A phenylalanine in a surface loop was the landmark of this site, on a cupin type-2 domain-containing protein from the Rhizobium/Agrobacterium group. The binder was an antibody Fv.

Target sequence: MMSNSFVKMHGGEEAKRFFVLGDRVERRLRISGTWLNIFDVTVPSGSRTPKHAHASPEVFRILEGSLTIWRLTDNGPEEIEASAGDIVTIPPFMVHGYANRGTSPAVFSAVVDLEMAEFIEAEGATEPPKTSPSTETIARMTAAANAYGITILAA

Starting Fv: VH: EVQLVQSGAEVKKPGESLKISCKGSGYGVLVSWLGWVRQMPGKGLEWMGIILILDSDIRYSPSFQGQVTISADKSITTAYLQWSSLKASDTAMYYCARSDLRRGALFAYWGQGTLVTVSS VL: DIVMTQTPLSSPVTLGQPASISCRSSQSVQHSKGLNALSWLQQRPGQPPRLLIYKASKRASGVPDRFSGSGAGTDFTLKISRVEAEDVGVYYCMQYLQLPITFGGGTKVEIK

Predicted structure:
Amino acid sequence: MMSNSFVKMHGGEEAKRFFVLGDRVERRLRISGTWLNIFDVTVPSGSRTPKHAHASPEVFRILEGSLTIWRLTDNGPEEIEASAGDIVTIPPFMVHGYANRGTSPAVFSAVVDLEMAEFIEAEGATEPPKTSPSTETIARMTAAANAYGITILAA
Amino acid sequence: EVQLVQSGAEVKKPGESLKISCKGSGYGVLVSWLGWVRQMPGKGLEWMGIILILDSDIRYSPSFQGQVTISADKSITTAYLQWSSLKASDTAMYYCARSDLRRGALFAYWGQGTLVTVSS
Amino acid sequence: DIVMTQTPLSSPVTLGQPASISCRSSQSVQHSKGLNALSWLQQRPGQPPRLLIYKASKRASGVPDRFSGSGAGTDFTLKISRVEAEDVGVYYCMQYLQLPITFGGGTKVEIK
């Protein structure tokens, strides 16, 4: 099974680390002039995303722990409990989100497009957050997401 | 292909109600912000509000809060702008406009406009 | 609210000559490095607005390369390198960093 060690990258930009809503997000691959990007995401216990949608498809490969992934499919809402070895896909424009309901960190590898990668790099902090973000900070993040083609849903 | 088709021109009297529509098409229509923009004769553009058709999440401009109602019918991918009691000052061209999620461009696509004339 | 101020209000231009339109915001429309939530719209006579430039400098699909946008933070410029007859109309800047979404007052480009 993959460890927490840093994976060596080839043919892309150097790895960078960000914190997005408390999740550690590490760029593993970006090929200049393309929209192929790979990030490893470490999701602390209790961390969750808002529901969101975007044109980019996503592929999540669970590396460690378990992750609850919510998706709004053509057949209605769906929750997936994904564990190490599982692959979960997000088609274009599908409303989705994730949460770590477990007691230990979850780690997944995500393949995303350039717009999502640029959002992560623009909005990611260099330090883990100490407190929950304010209402104003959430509103600005929501607006920033829209500029990168990411719709964040209120509920 | 993204298209926004608005309902036809309206001639109304003060005090009458009105509901105009904007039918969207194309991938992502339900999860792309769609906005209403007013242009009074000879004037510039004014943002009235935005809606996500999927869940009817609506954000109004403070200048229009309580003055109009924005709504949607997701089954026909249509947004609406509605007045309960029109005033002569509501005479204007009304545009709908939609985001391009692939480029992250707000109001990348525009409807043809609906001219509303309110005269006593 | 972020107030958008455009100058000039009118820009009469000889065909083939450049035009330059300025837009200033009352507060920064830059969200983090590398993104300015600023668009330029063109409205030809009798037509709906059309997106020309988004993210301050990116041309929308089908927009000729004679249109270019530049600037950051609070100061933005739309340039038309060689004005053509079809460029007659009103140009608006628009910020979409935060609600309410706001437009500049418009700049009329006309042929003299």

Every structure here was modelled, so every effect on binding is a prediction, not a measurement. HC and LC mark the antibody's heavy and light chains, each numbered sequentially; residues without a chain label belong to the target.

At the start, HC Tyr27, HC Val31 and HC Leu101 gathered around that phenylalanine, Phe93, while HC Leu52 lay against Thr151 and HC Leu54 against Leu72. The light chain faced helical residues: LC Leu35 and LC Tyr96 met Ala147, and LC Lys55 formed a salt bridge with Glu115. Each mutant was built on the best design so far, the incumbent, and compared with it.

## HC V31S with LC Y96W

Here's my read on HC V31S with LC Y96W: probably a large loss in affinity. HC Val31 had packed against Ala53 and Phe93, and LC Tyr96 against Ala147. Serine offers less nonpolar surface and tryptophan needs more room, but the mutant had no reliable pose to test either explanation.

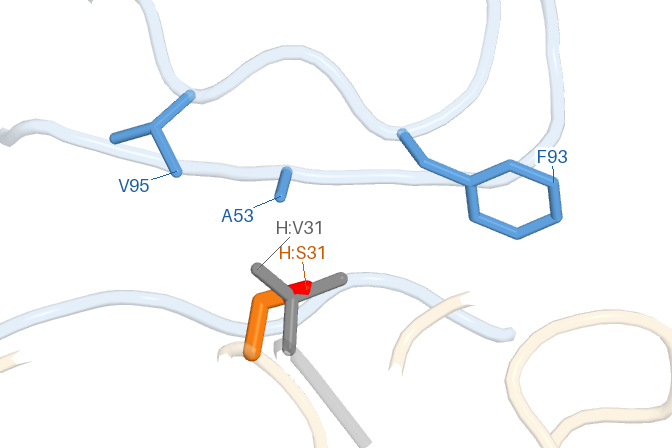
HC V31S beside Ala53, Phe93 and Val95, with the old side chain gray, the new one orange and target residues blue. Here and below, any dashes link polar atoms that lie close in one sampled model; some don't hold up in repeat predictions, and the text doesn't count them.

## LC H31Y with LC S32I

What LC H31Y with LC S32I did to predicted binding was weaken it sharply. LC His31 had hydrogen-bonded to Glu123 and rested on Ala144, while LC Ser32 grazed Ala122. Larger side chains may have crowded these helices, though the mutant could not be placed with confidence.

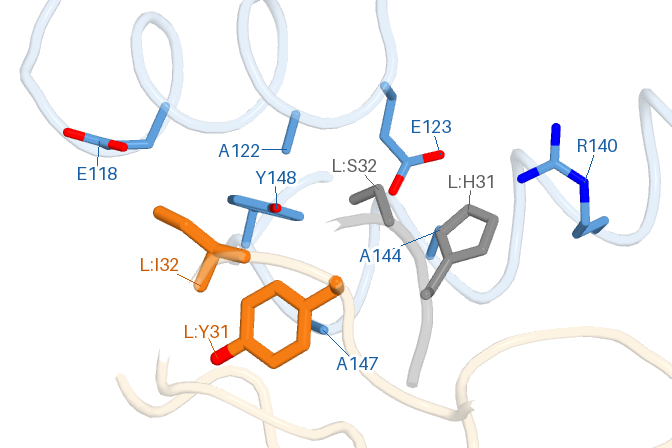
LC H31Y and LC S32I near Ala122, Glu123 and Ala144.

## HC G28P with HC L106V

Judged against the incumbent, HC G28P with HC L106V conferred improved predicted binding. Where glycine had only brushed Phe93, proline packed against it, and HC Tyr27 gave up its own contact there. HC position 106 held no steady contact either way. Proline's nonpolar ring suits an aromatic partner and may have stiffened the loop, but its share of the gain was not isolated. Both substitutions were carried forward.

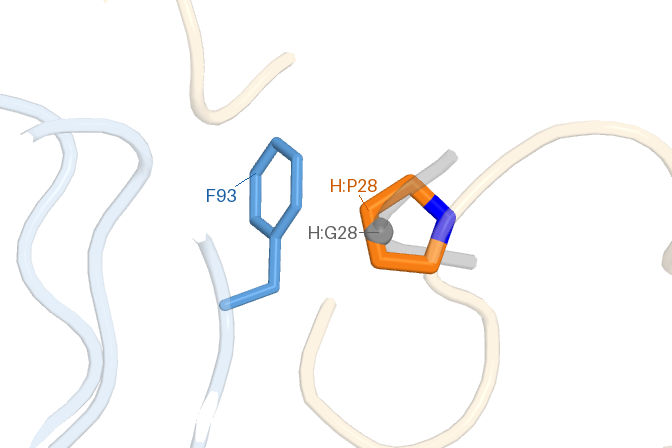
HC G28P beside Phe93.

## HC D57E with HC G104S

Carrying HC D57E and HC G104S, the antibody was predicted to bind worse than the incumbent. HC position 57 still only skimmed Ala154. HC Ser104, unlike the lightly touching glycine, packed against Tyr148 and hydrogen-bonded to Glu115 and the backbones of Tyr148 and Gly149. Those gains did not explain the loss; perhaps the loop needed glycine's flexibility.

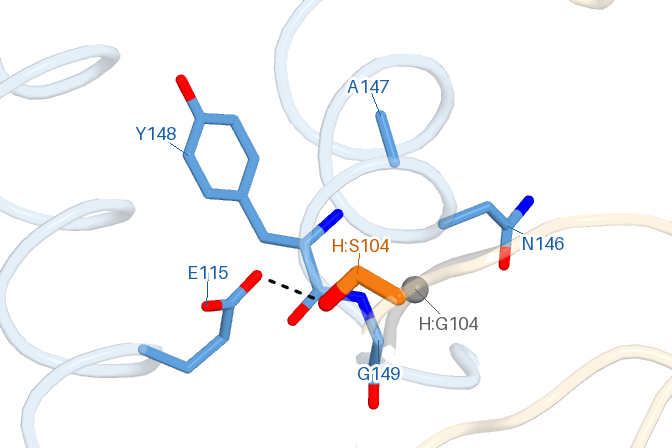
HC G104S with Glu115, Tyr148 and Gly149.

## HC D55N

In our computational screen, HC D55N was predicted to strengthen binding. Aspartate had lightly touched Leu153, Ala154 and Ala155; asparagine brushed only Leu153 and Ala154. With no new contact to credit, I inferred that a neutral side chain better suited this nonpolar tail, near the modelled chain's terminal carboxylate. The substitution was kept.

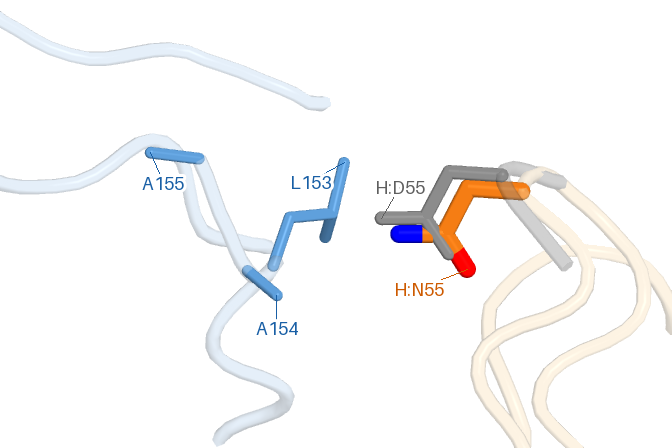
HC D55N near Leu153, Ala154 and Ala155.

## HC L101K

Relative to the incumbent, HC L101K was expected to bind far worse. Leucine had lain against Phe93 and Gly149. Lysine still met Phe93 and added hydrogen bonds to Thr151 and the backbones of Ala53 and Gly149, but HC Arg102 lost its packing on Phe93. The new bonds may not have repaid the cost of taking a charge out of water.

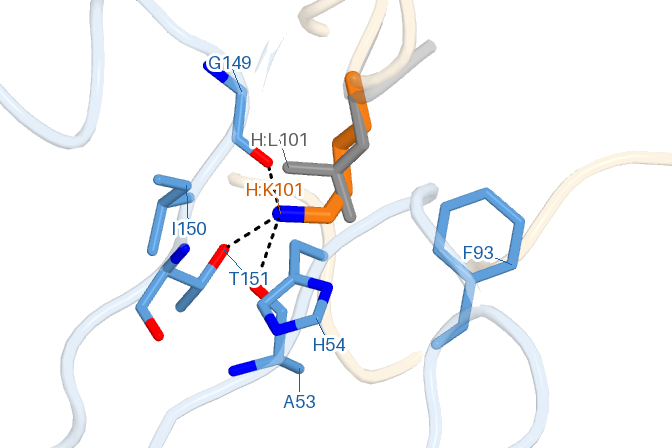
HC L101K among Ala53, Phe93, Gly149 and Thr151.

## HC L54D

My read on the prediction for HC L54D: a large loss in affinity. Leucine had packed against Leu72, on a target strand, and the aspartate mutant yielded no trustworthy pose. A short, charged side chain was probably a poor partner for that hydrophobic spot.

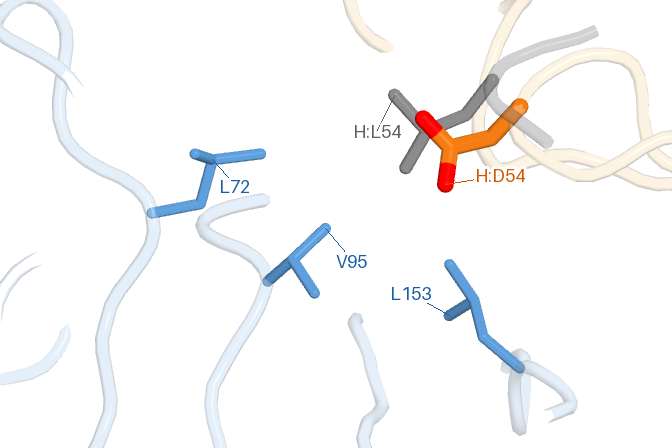
HC L54D near Leu72, Val95 and Leu153.

## HC V31W with LC K33Y

What HC V31W with LC K33Y did to modelled binding was weaken it greatly. HC Val31 had touched Ala53 and made a backbone hydrogen bond to Thr151. LC Lys33 had rested on Ala122, close to the like charge of Lys16. Tryptophan's bulk might have outweighed any relief of that repulsion, but no dependable pose emerged, and the substitutions were not separated.

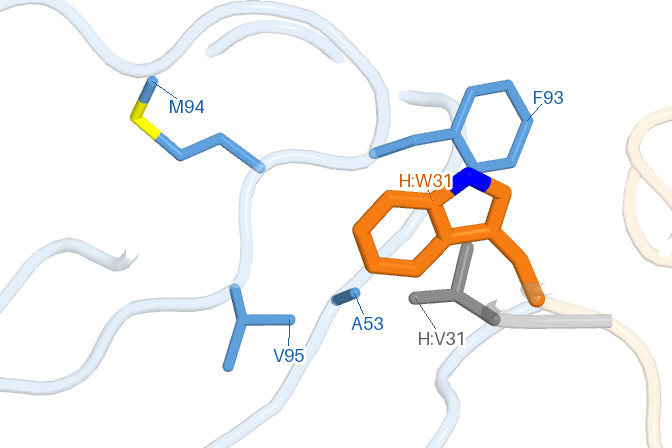
HC V31W beside Ala53, Phe93 and Val95.

## HC P28Y with HC L101T

Judged against the incumbent, HC P28Y with HC L101T conferred much diminished predicted binding. Both original residues had packed against Phe93, with HC Leu101 also reaching Gly149. The mutant's placement was uncertain, but trading a compact ring for a large one and leucine for a smaller, polar residue plausibly disrupted that cluster.

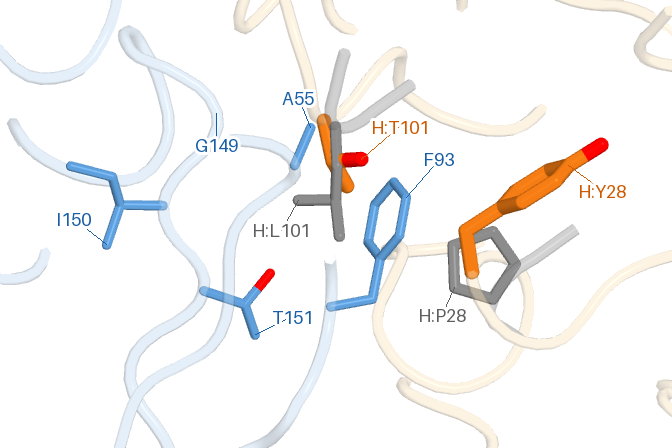
HC P28Y and HC L101T with Phe93, Gly149 and Thr151.

## HC P28G with HC V106Y

Carrying HC P28G and HC V106Y, the antibody was computed to bind worse than the incumbent. Returning to glycine reduced the packing on Phe93 to a glancing touch, while tyrosine reached Asn146, where valine had made no lasting contact. This fitted a useful role for proline, although tyrosine could have carried its own cost.

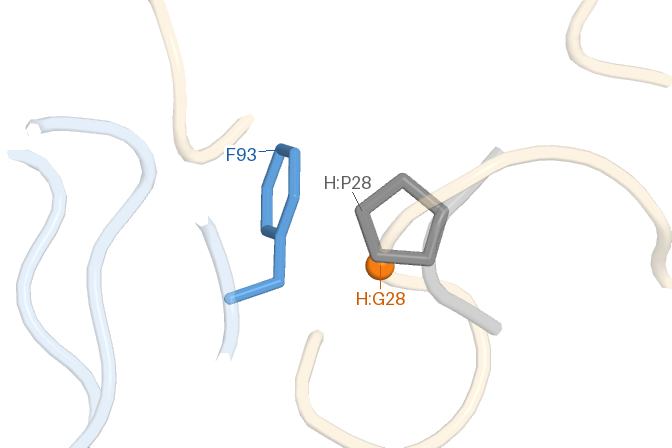
HC P28G beside Phe93.

## HC I58T with LC L97F

In our screen, HC I58T with LC L97F was predicted to strengthen binding. HC position 58 made no consistent contact before or after, and LC Phe97 just reached Ala143, where leucine had held no steady contact. So little contact left the gain unexplained, though the loops may have been better supported. Both substitutions joined the incumbent.

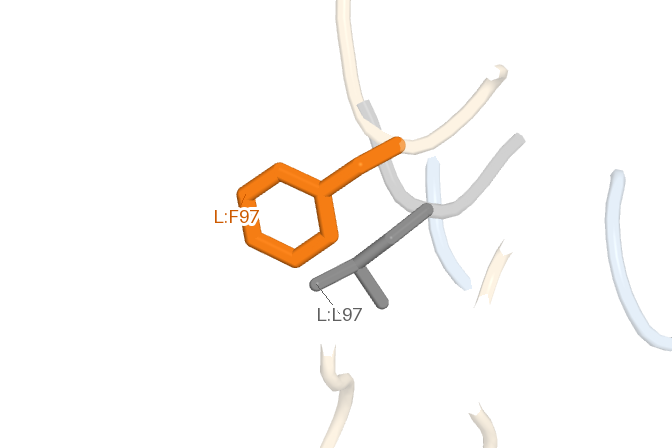
LC L97F, with no target residue close enough to draw.

## HC V29S

Relative to the incumbent, HC V29S was expected to bind worse. Neither residue steadily engaged the target, yet HC Tyr27 and HC Val31 regained packing on Phe93. Those shifts suggested that valine helped shape the loop from within, but the contacts themselves did not account for the loss.

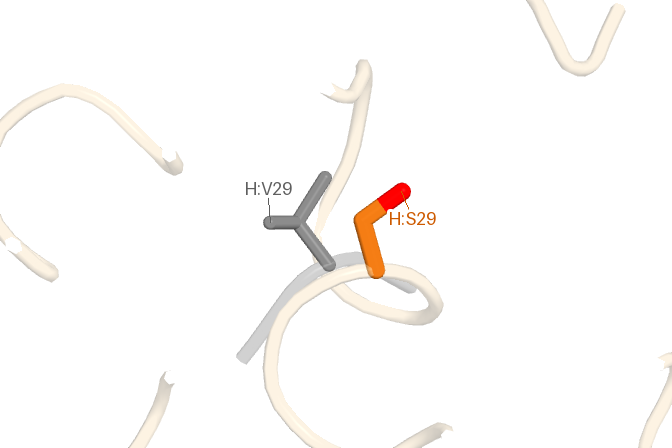
HC V29S, with no target residue within drawing range.

## HC W33H with LC L35Y

Here's my read on HC W33H with LC L35Y: a steep drop in predicted affinity. HC position 33 still grazed Asn146 and Thr151. LC Leu35 had covered Ala147 and Tyr148, whereas tyrosine kept only Tyr148. Elsewhere, HC Tyr27 and HC Val31 picked up Phe93, and LC Lys55 hydrogen-bonded to the Ala147 backbone. A poorer fit on the helix, or the loss of tryptophan's supporting bulk, may have outweighed those additions.

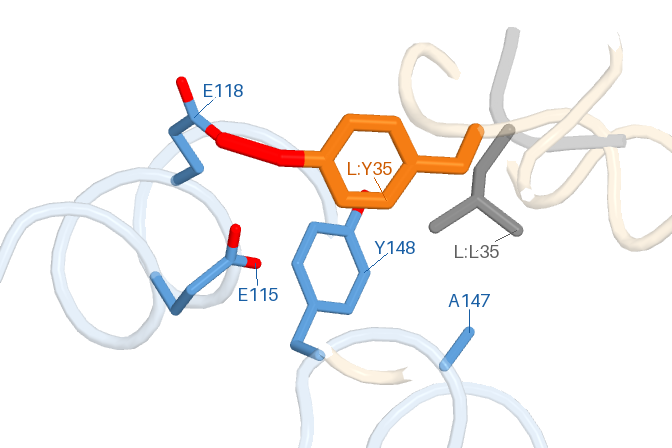
LC L35Y near Glu115, Ala147 and Tyr148.

## HC V31L

What HC V31L did to computed binding was weaken it severely. Leucine preserved valine's Ala53 contact and backbone hydrogen bond to Thr151, and added packing on Phe93. However, HC Leu54 came away from Leu72. Even one extra carbon may have been enough to push a neighbouring loop out of place.

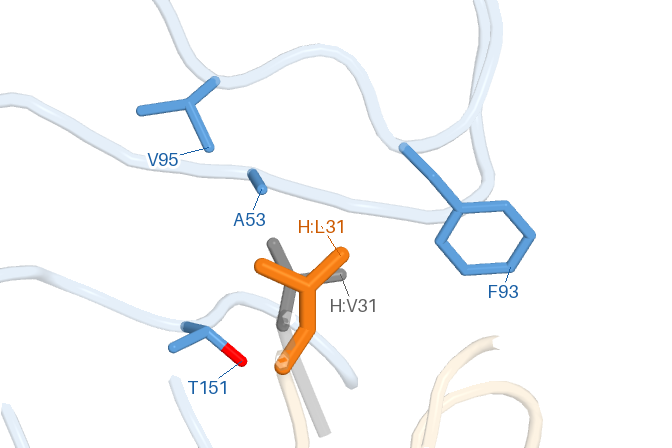
HC V31L among Ala53, Phe93 and Thr151.

## HC P28L with HC L101I

Judged against the incumbent, HC P28L with HC L101I conferred diminished predicted binding. Both positions kept their partners, isoleucine added Ala53, and HC Tyr27 packed against Phe93 and hydrogen-bonded to its backbone. The contacts offered no explanation; proline's rigidity or leucine's particular branching may have mattered.

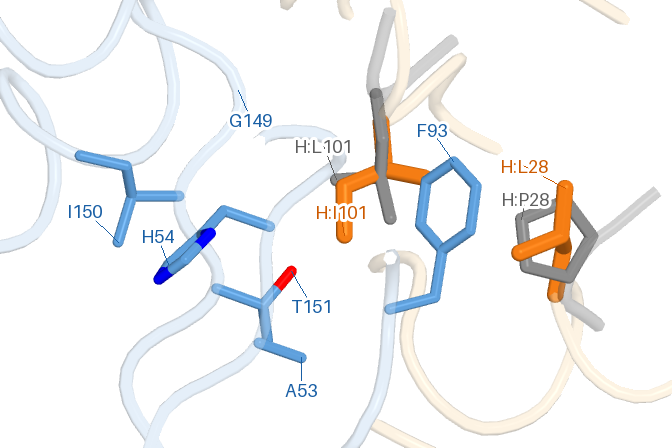
HC P28L and HC L101I with Ala53, Phe93 and Gly149.

## HC L101F

Carrying HC L101F, the antibody was predicted to bind worse than the incumbent. Phenylalanine retained Phe93 but exchanged Gly149 for His54 and Thr151. HC Arg102 lost its hold on Phe93, as it had in the lysine mutant. This position seemed to need leucine's shape as well as its hydrophobicity.

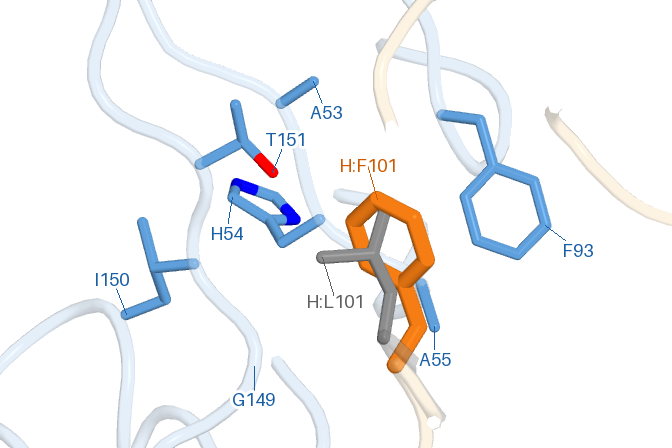
HC L101F among His54, Phe93, Gly149 and Thr151.

## LC H31T with LC K33E

In our screen, LC H31T with LC K33E was predicted to weaken binding substantially. In the incumbent, LC His31 lay on Ala143 and Ala144; threonine instead packed against and hydrogen-bonded to Tyr148. LC Lys33 had hydrogen-bonded to the Glu121 backbone and rested on Ala122. Glutamate kept Ala122 but lost that bond and pressed against negatively charged Glu121. HC Val106 also gained contact with Asn146. Repulsion was a plausible cause, though losing histidine could have contributed.

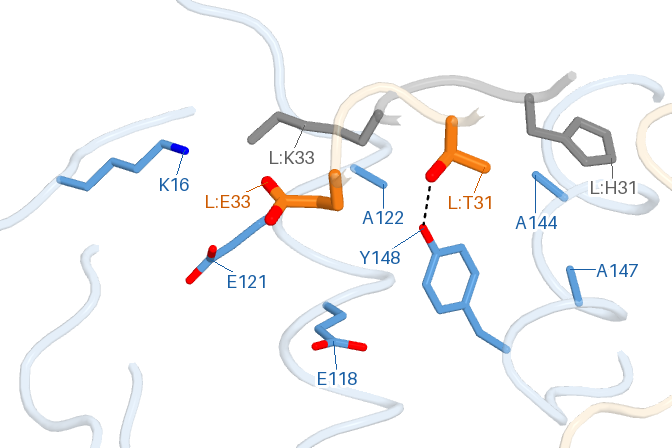
LC H31T and LC K33E near Glu121, Ala122, Ala144 and Tyr148.

## What the predictions favored

The best design carried HC G28P, HC D55N, HC I58T, HC L106V and LC L97F, and was predicted to bind far better than the start, with a confidently modelled interface.

Final Fv: VH: EVQLVQSGAEVKKPGESLKISCKGSGYPVLVSWLGWVRQMPGKGLEWMGIILILNSDTRYSPSFQGQVTISADKSITTAYLQWSSLKASDTAMYYCARSDLRRGAVFAYWGQGTLVTVSS VL: DIVMTQTPLSSPVTLGQPASISCRSSQSVQHSKGLNALSWLQQRPGQPPRLLIYKASKRASGVPDRFSGSGAGTDFTLKISRVEAEDVGVYYCMQYFQLPITFGGGTKVEIK

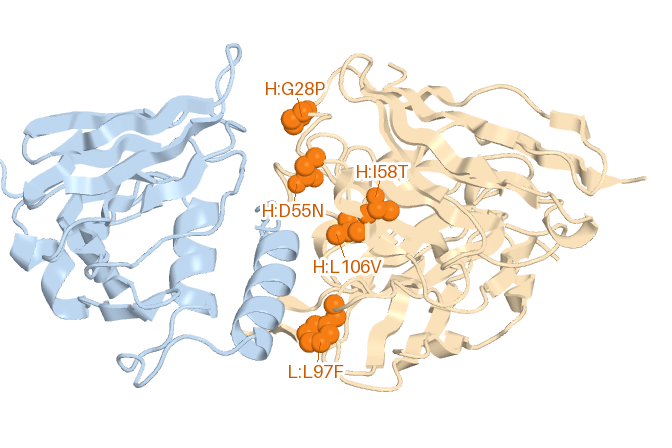
The final complex, with the target pale blue, the antibody pale orange and side chains that differ from the start as orange spheres.

The predictions favored closely fitted nonpolar side chains around Phe93: HC Pro28 and HC Leu101 against it, joined by HC Arg102, with small, branched HC Val31 on Ala53 and bonded through its backbone to Thr151. HC Leu52 and HC Leu54 extended that surface over Thr151, Leu153 and Leu72. Beside the target's tail, neutral HC Asn55 was preferred to aspartate.

On the helices, they favored keeping LC His31 against Ala143 and Ala144, aliphatic LC Leu35 and aromatic LC Tyr96 against Ala147, and positive LC Lys33 beside Glu121, although these positions were only ever changed in pairs.

They argued against charge at HC positions 54 and 101, extra bulk at HC positions 31 and 101, serine at HC position 29 and, less certainly, an acid near Glu121. Added contacts often accompanied weaker predicted binding, so the models favored preserving the fit of the whole interface over reaching for another bond.